Designing a minibinder against a putative CMP/dCMP deaminase

The target is a putative zinc-binding CMP/dCMP deaminase from a viral metagenome.

Target sequence: MNEAKDRSSIIPKGVIDISEGNKEIAVRLALQARKNAILIRNNHTRVGACVYTRNGCFYTGFNIQNYCHKSYHAEETAILNYLLSCTSPIDNIIGIVISFSDNDIKRLTFMCGHCRQIVWDHTRNPDLLVTEVDLEGNIIKEIKLKELYPYPYPRD

Starting binder: GEEKEEELDEFLEQILEFLKSAVKNMKKLFKKAKSSPNPGTKVRLLNQLRQILVAYIEVILEKLEKFEEEEEEEEEEE

Co-folded model of the target and the binder:
Amino acid sequence: MNEAKDRSSIIPKGVIDISEGNKEIAVRLALQARKNAILIRNNHTRVGACVYTRNGCFYTGFNIQNYCHKSYHAEETAILNYLLSCTSPIDNIIGIVISFSDNDIKRLTFMCGHCRQIVWDHTRNPDLLVTEVDLEGNIIKEIKLKELYPYPYPRD
Amino acid sequence: GEEKEEELDEFLEQILEFLKSAVKNMKKLFKKAKSSPNPGTKVRLLNQLRQILVAYIEVILEKLEKFEEEEEEEEEEE
């Protein structure tokens, strides 16, 4: 009784590898985007981010500081980049890479709560992979969005 | 052996599929830059294209280097 098990073993080559390759691309793009951070005064914290899709679309962001006391995190500028882009058909975002600036271990937290909600609102992917890398591109932390932010607003 | 040959074929297929994806994405960006009427926007989009292309090249070279290192280690141990 060796039934249809063979059909499930025929996996299209490159599907999983393409998604992992897209993460690797996003890491490099987040590191490059970090260099464009807009800082004021003597601030040195540079953060880059890159949102990526299964089909290899990339939307970078970097933190922007302003004298008006409203600053933008890299994660939210990456999401804004995605939202402002004319993308059709809708392509699911499968991950976001965040590059923290200065290897400051005291900042060993994922996205702030504000950014967690923004990412949730505009990706709608509980399995979205949140990846944090150091300045050399090594993965420091990685977690699914649903585990990072289990009770988003709204709760429906 | 047959297992080794199968691993090489899978690796090459991975590289090929990644290259196909890269070409598709680069074509999309190039079309967007070509159709832009604003020269400043064209330059910005072409710079973005350059950054993505470099990222693809670096990732592919890194995968090739890792594959070669694994082959050398296996040969040295034999």
């Amino acid at each position: 009784m060796n039934e249809a098990k063979d059909r499930s073993s025929i996996i299209p080559k490159g599907v999983i590898d393409i998604s992992e390759g897209n993460k690797e691309i996003a890491v490099r793009l987040a590191l490059q985007a970090r260099k464009n951070a807009i800082l004021i005064r003597n601030n040195h914290t540079r953060v880059g981010a890159c949102v990526y899709t299964r089909n290899g679309c990339f939307y970078t962001g970097f933190n922007i500081q302003n004298y008006c006391h409203k600053s933008y995190h890299a994660e939210e500028t990456a999401i804004l980049n995605y939202l402002l882009s004319c993308t059709s058909p809708i392509d699911n975002i499968i991950g976001i890479v965040i590059s923290f600036s200065d290897n400051d271990i005291k900042r060993l937290t994922f996205m702030c709560g504000h950014c967690r909600q923004i990412v949730w609102d505009h990706t709608r992917n509980p399995d979205l992979l949140v990846t944090e890398v150091d300045l050399e591109g090594n993965i420091i932390k990685e977690i699914k969005l649903k585990e990072l932010y289990p009770y988003p607003y709204p709760r429906d | 052996g047959e297992e080794k040959e199968e691993e090489l074929d899978e690796f090459l297929e991975q590289i090929l599929e990644f290259l196909k994806s890269a070409v598709k994405n680069m074509k999309k960006l190039f079309k967007k830059a070509k159709s832009s009427p604003n020269p400043g926007t064209k330059v910005r989009l072409l710079n973005q294209l350059r950054q993505i292309l470099v990222a693809y090249i670096e990732v592919i070279l890194e995968k090739l280097e890792k594959f070669e290192e694994e082959e050398e280690e296996e040969e040295e141990e034999e």

Every structure and every verdict on binding here is a prediction from a modeled interface, not a measurement.

Step 1. K28R, Q48F and Y56F together rank better than the starting binder. On the binder's second helix, Gln48 only grazes target Phe58, whereas Phe48 lies against target Leu29, Phe58 and Thr60. Binder Phe56 keeps the tyrosine's contact with target Ile25 and also reaches Phe58. On the first helix, Arg28 meets target Cys57, where the lysine had no steady partner. Covering a hydrophobic patch with nonpolar rings is a plausible source of the gain, but the pose also shifts and no single change can take the credit. All three are carried forward.

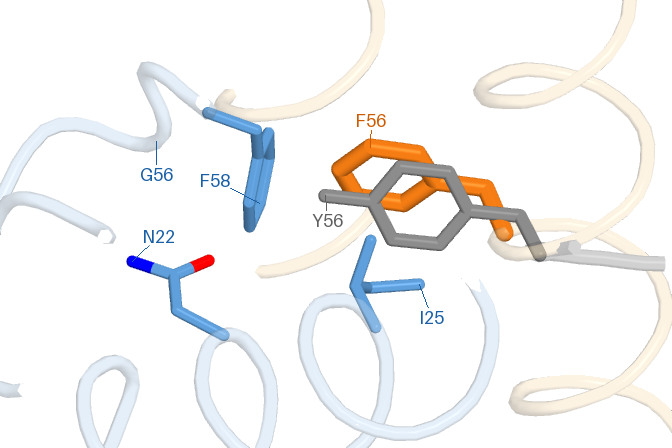
Y56F beside target Asn22, Ile25, Gly56 and Phe58, with the old side chain gray, the new one orange and target residues blue. Only one of the repeated predictions is pictured each time, with dashes for its possible hydrogen bonds; the text counts only contacts that most of the models share.

Step 2. With E10D and K32N, both on the first helix, the binder ranks worse than the best design so far. Glu10 brushes target Lys13, while the shorter Asp10 rests on target Val15. Asn32, like the lysine before it, only skims target Ser85, and now Thr87 too. Elsewhere the binder picks up contacts with target Val15, Ile16 and Ile18, so the contacts don't explain the decline. Neither change is kept.

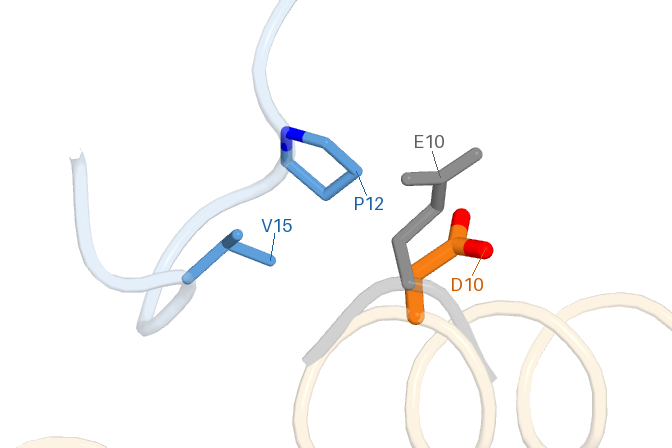
E10D near target Pro12 and Val15, with the old binder laid onto the new pose.

Step 3. F48Y and F56Y rank worse. Each adds a hydroxyl to a ring on the second helix. Binder Tyr48 loses target Leu29 and Phe58 and hardly reaches Thr60, while Tyr56 keeps target Ile25 but loses Phe58. The pose shifts, and a new hydrogen bond from binder Arg28 to the backbone of target Asn55 does not make up the difference. Burying a hydroxyl costs its interactions with water, which may be why this patch favors the phenylalanine pair. Both phenylalanines stay.

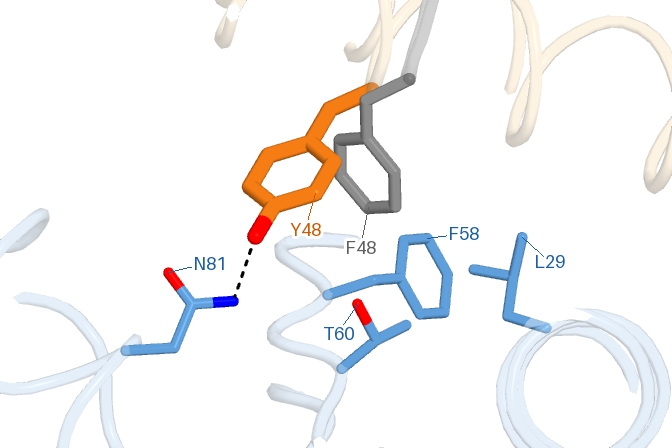
F48Y with target Leu29, Phe58, Thr60 and Asn81.

Step 4. E6K and Q14S give a design that ranks better. Binder position 6 has no steady target contact with either residue. Further along the first helix, Gln14 leans on target Ile16, whereas the smaller Ser14 fits against both Val15 and Ile16 and hydrogen bonds to the Ile16 backbone. Binder Phe11 now meets target Gly14, and binder Ile15 and Phe18 both meet target Ile16. The short side chain probably lets the helix settle against this target loop, though a charge effect from Lys6 cannot be excluded. This becomes the best design so far.

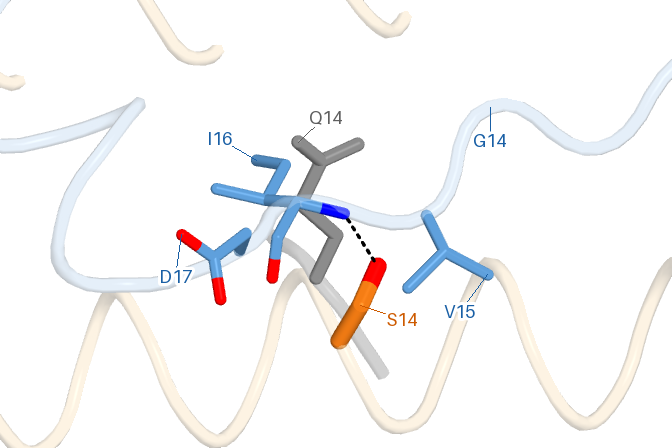
Q14S alongside target Gly14, Val15, Ile16 and Asp17.

Step 5. After F11V and E74Q, the ranking is about the same. Binder Val11 touches target Gly14 as the phenylalanine did, and position 74, late in the second helix, has no steady partner before or after. Binder Lys63 gains a contact with target Gly14, while binder Ile15 loses target Ile16. A large ring seems unnecessary at position 11, but the changes are not adopted.

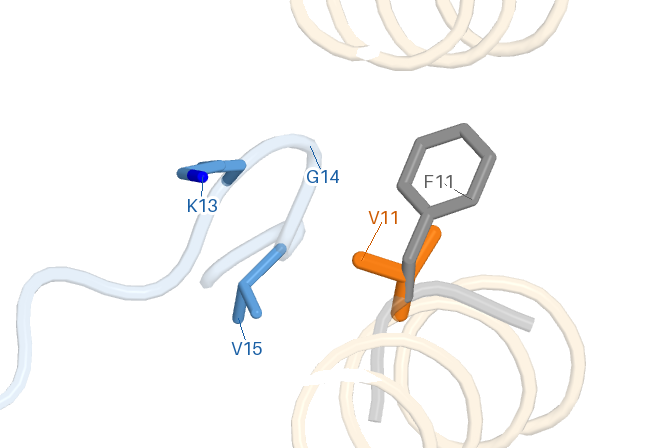
F11V next to target Lys13, Gly14 and Val15.

Step 6. Pairing A55E with E74Q ranks far worse. Binder Ala55, on the second helix, tucks its methyl group against target Ile25 and Arg28. Glu55 forms a salt bridge with that arginine but gives up Ile25. Binder Gln74 hydrogen bonds to target Lys13, and binder Gln51 gains target Leu29. Since E74Q is tolerated in step 5, A55E is the likelier cause: a salt bridge apparently cannot pay for putting a larger, charged group in a snug nonpolar spot. Both changes are dropped.

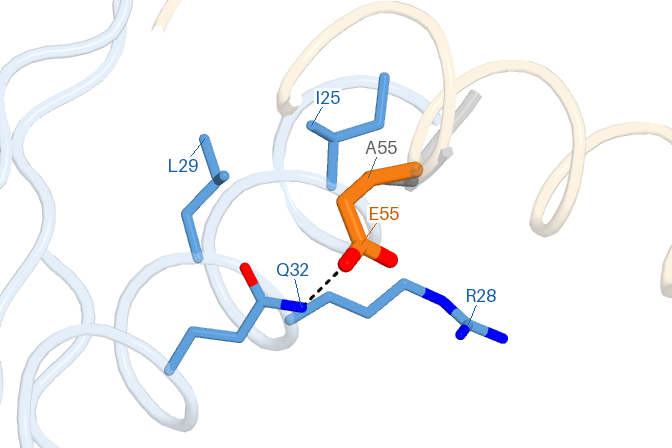
A55E among target Ile25, Arg28, Leu29 and Gln32.

Step 7. The combination of F11H, S21N and N25W on the first helix ranks worse. Binder His11 stays on target Gly14 and adds a hydrogen bond to its backbone, and position 21 remains in only faint contact. Binder Asn25 touches target Gly56 and Phe58 and hydrogen bonds to the Gly56 backbone. Trp25 spreads along that strand from Gly56 to Tyr59 but loses the bond, and binder Ile15 comes off target Ile16. Wider coverage may be a poor trade for those interactions, although the three changes cannot be separated. None is kept.

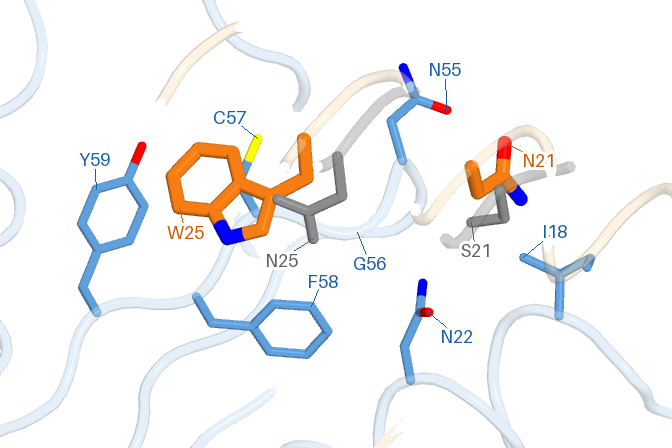
N25W and S21N with target Ile18, Asn22 and the stretch from Asn55 to Tyr59.

Step 8. F48Y with F56W ranks far worse. Binder Tyr48 now hydrogen bonds to the backbone of target Phe58 and Tyr59 and still touches Phe58, but it leaves Leu29 and Thr60. Binder Trp56 has the same partners as the phenylalanine, target Ile25 and Phe58, while binder Phe18 loses target Ile18. As in step 3, Tyr48 comes with poorer coverage of the hydrophobic patch, and the bulkier tryptophan may also strain the fit. The best design so far is unchanged.

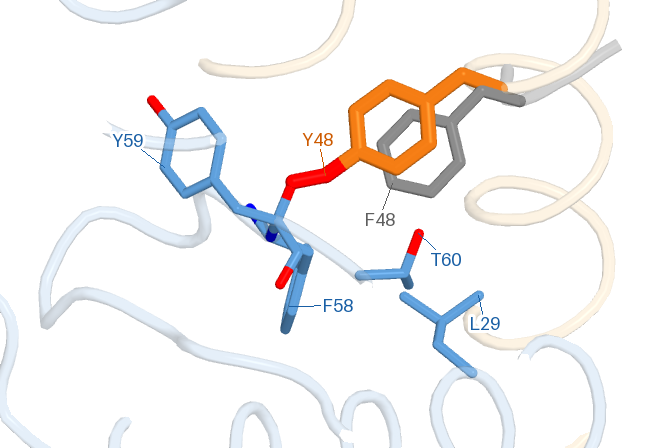
F48Y beside target Leu29, Phe58, Tyr59 and Thr60.

Step 9. K63Y and E70V, on the second helix, leave the ranking roughly level. Binder Lys63 lies against target Ile16 and makes a salt bridge with target Glu24. Tyr63 touches both and offers Glu24 a hydrogen bond instead. Binder Val70 reaches target Lys13, where the glutamate had no steady contact. Meanwhile, binder Asn25 loses its bond to target Gly56, and binder Phe56 loses target Phe58. The gains and losses seem to cancel, and the changes are set aside.

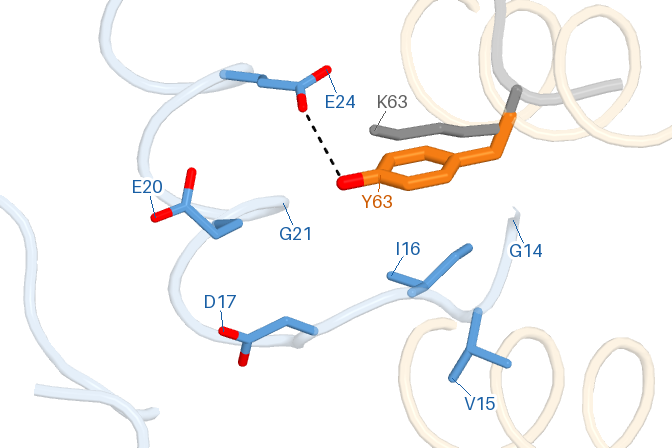
K63Y near target Gly14 to Asp17, Glu20, Gly21 and Glu24.

Step 10. With Q51L and I52E, the design ranks far worse. On the second helix, Gln51 only brushes target Leu29 and Gln32, but Ile52 sits directly on target Leu29 and Phe58. The variant cannot be placed reliably on the target, so its contacts are unknown. A carboxylate facing those two hydrophobic side chains would be costly to bury, which makes I52E the main suspect. Both changes are discarded.

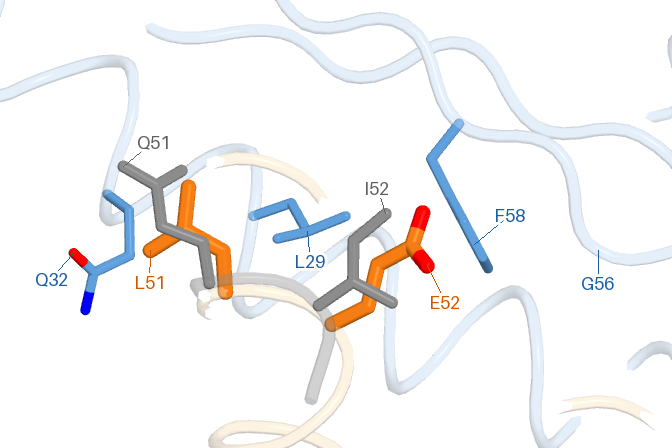
I52E and Q51L laid onto the earlier design's pose, with target Leu29, Gln32, Gly56 and Phe58.

Step 11. A55G plus V59I ranks far worse. Binder Ala55 and Val59, a helical turn apart, both press on target Ile25 and Arg28, and Val59 also touches target Glu24. No trustworthy pose emerges for the variant. Glycine removes a packing methyl and tends to destabilize a helix, while isoleucine adds bulk where room may be limited. Either could be responsible, and alanine and valine stay.

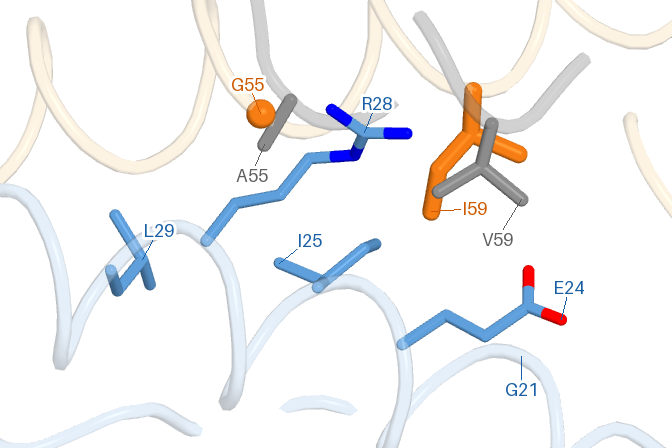
V59I and A55G with target Gly21, Glu24, Ile25, Arg28 and Leu29.

Step 12. V59R and E74R rank far worse. Binder Glu74 has no steady contact to lose, whereas Val59 is seated against target Glu24, Ile25 and Arg28. The variant's placement is too uncertain to read new contacts from. A long, positive side chain at position 59 probably fits that seat badly and may repel target Arg28, even with Glu24 nearby. Neither arginine is retained.

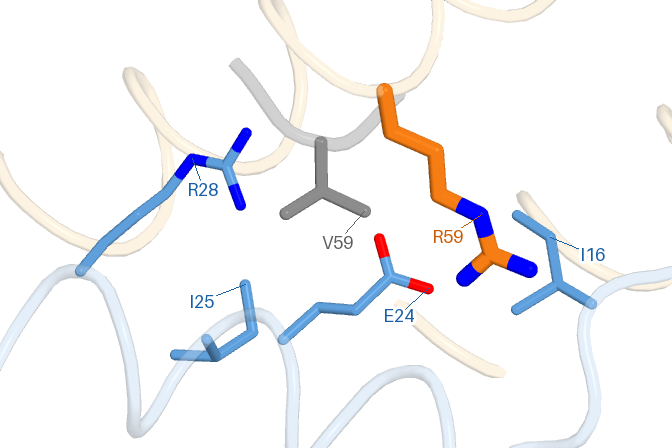
V59R laid onto the earlier design's pose, near target Ile16, Glu24, Ile25 and Arg28.

Step 13. A variant carrying I52E, E58P and E70I ranks far worse. It replaces binder Ile52, which covers target Leu29 and Phe58, and binder Glu58, which pairs with target Arg28. Binder Glu70 has no steady partner. Again there is no dependable pose. The result echoes step 10, which shares I52E, but proline within the second helix could do harm of its own by disrupting backbone hydrogen bonding. None of these goes forward.

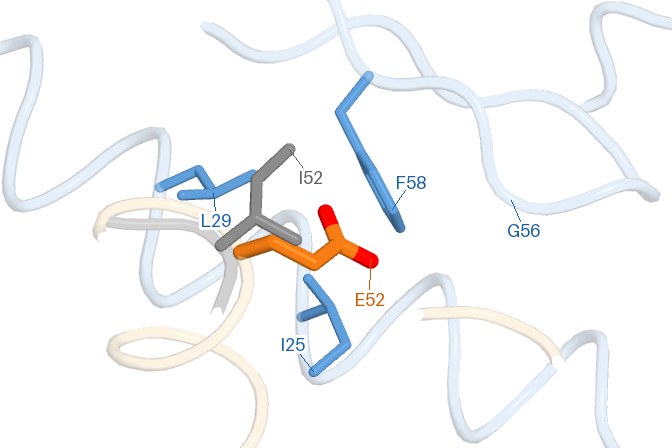
I52E laid onto the earlier design's pose, facing target Ile25, Leu29, Gly56 and Phe58.

Step 14. Q51M, A55R and K63Y together rank far worse. The modeled complex is unreliable, so only the old contacts offer clues. Binder Gln51 is marginal, just reaching target Leu29 and Gln32, and the swap at Lys63, beside target Ile16 and Glu24, is tolerated in step 9. That points toward A55R, which puts a large cation where a methyl group meets target Ile25 and Arg28. All three are dropped.

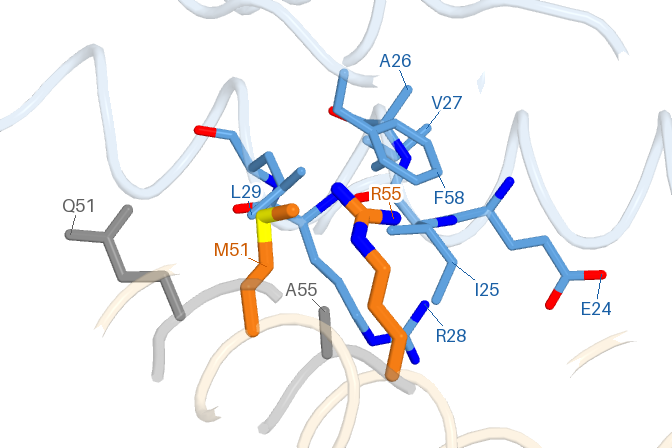
A55R and Q51M laid onto the earlier design's pose, with target Glu24 to Leu29 and Phe58.

Step 15. E10Q, F48L and E58R rank about the same as the best design so far. Binder position 10 moves from grazing target Val15 to resting on target Pro12. Leu48 keeps only a light touch on target Phe58, losing Leu29 and Thr60, and binder Arg58 lies against target Arg28 in place of the salt bridge. Binder Ser21 gains target Ile18, while binder Asn25 loses its bond to target Gly56 and binder Phe56 loses target Phe58. The contacts don't explain why these losses cost so little, but neither the ring at 48 nor that salt bridge appears indispensable. The changes are not kept.

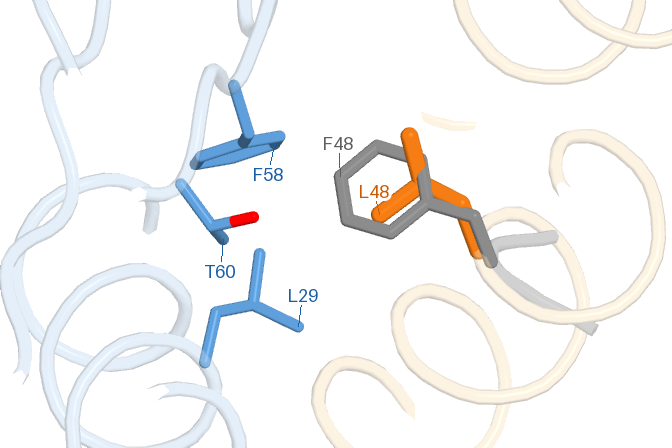
F48L beside target Leu29, Phe58 and Thr60.

Step 16. With I15L and V54Q, the binder ranks better. Leu15 on the first helix touches target Ile16 as the isoleucine did, and position 54 on the second has no steady target contact either way. Binder Phe11 gains target Ile16 and binder Ser21 gains target Ile18, while binder Phe56 loses target Phe58. Both changes replace a beta-branched residue with one that favors helices more, so the benefit may come from steadier helices or a subtly different seating. Both are kept.

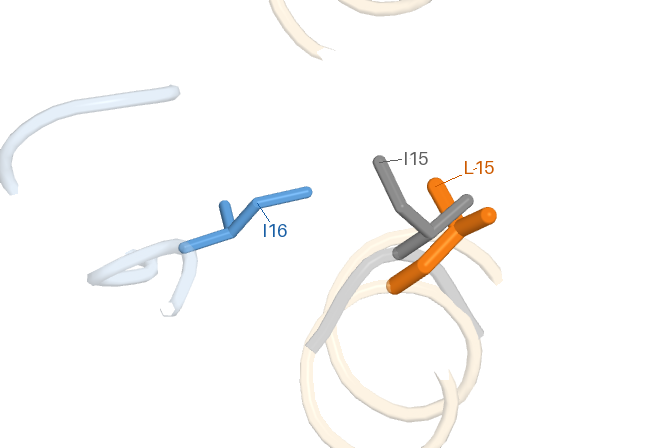
I15L next to target Ile16.

The design from step 16 is the best overall. It carries E6K, Q14S, I15L, K28R, Q48F, V54Q and Y56F, ranks far better than the start, and has a confidently predicted interface.

Final binder: GEEKEKELDEFLESLLEFLKSAVKNMKRLFKKAKSSPNPGTKVRLLNFLRQILQAFIEVILEKLEKFEEEEEEEEEEE

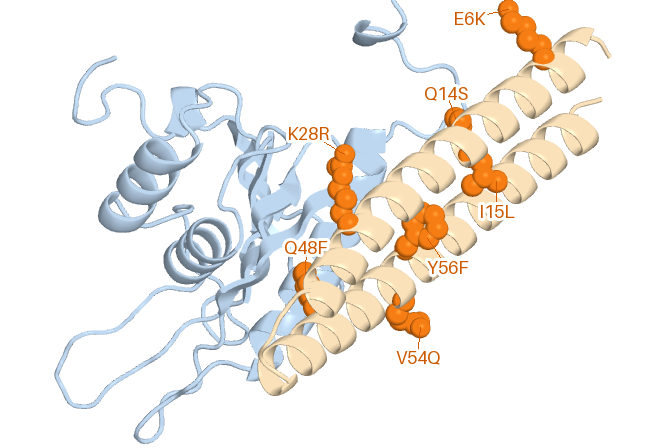
The whole final complex, with the target pale blue, the binder pale orange and side chains that differ from the start as orange spheres.

Against this target, the predictions favor a closely fitted nonpolar center on the binder's second helix. Ile52 covers target Leu29 and Phe58, the small Ala55 and Val59 fit against target Ile25 and Arg28, and Phe56 also rests on Ile25. Phe48 extends this surface over target Leu29, Phe58 and Thr60, though leucine is tolerated there in one combination.

On the first helix, they favor a small hydrogen-bonding residue, Ser14, at the backbone of target Ile16, with hydrophobic side chains at binder positions 11, 15 and 18 around it. Compact, polar Ser21 and Asn25 bond to the backbone of target Asn55. At the rim, binder Glu58 and Glu62 pair with target Arg28, Lys63 with target Glu24, and Glu74 with target Lys13, although the charges at 58, 63 and 74 appear replaceable.

Most changes come in groups, so the cautions are inferences. The predictions disfavor charged residues at binder positions 52, 55 and 59, even modest resizing of 55 and 59 together, tyrosine at 48 combined with tyrosine or tryptophan at 56, and probably glycine or proline within the second helix. They reward an intact nonpolar fit over extra hydrogen bonds or salt bridges gained at its expense.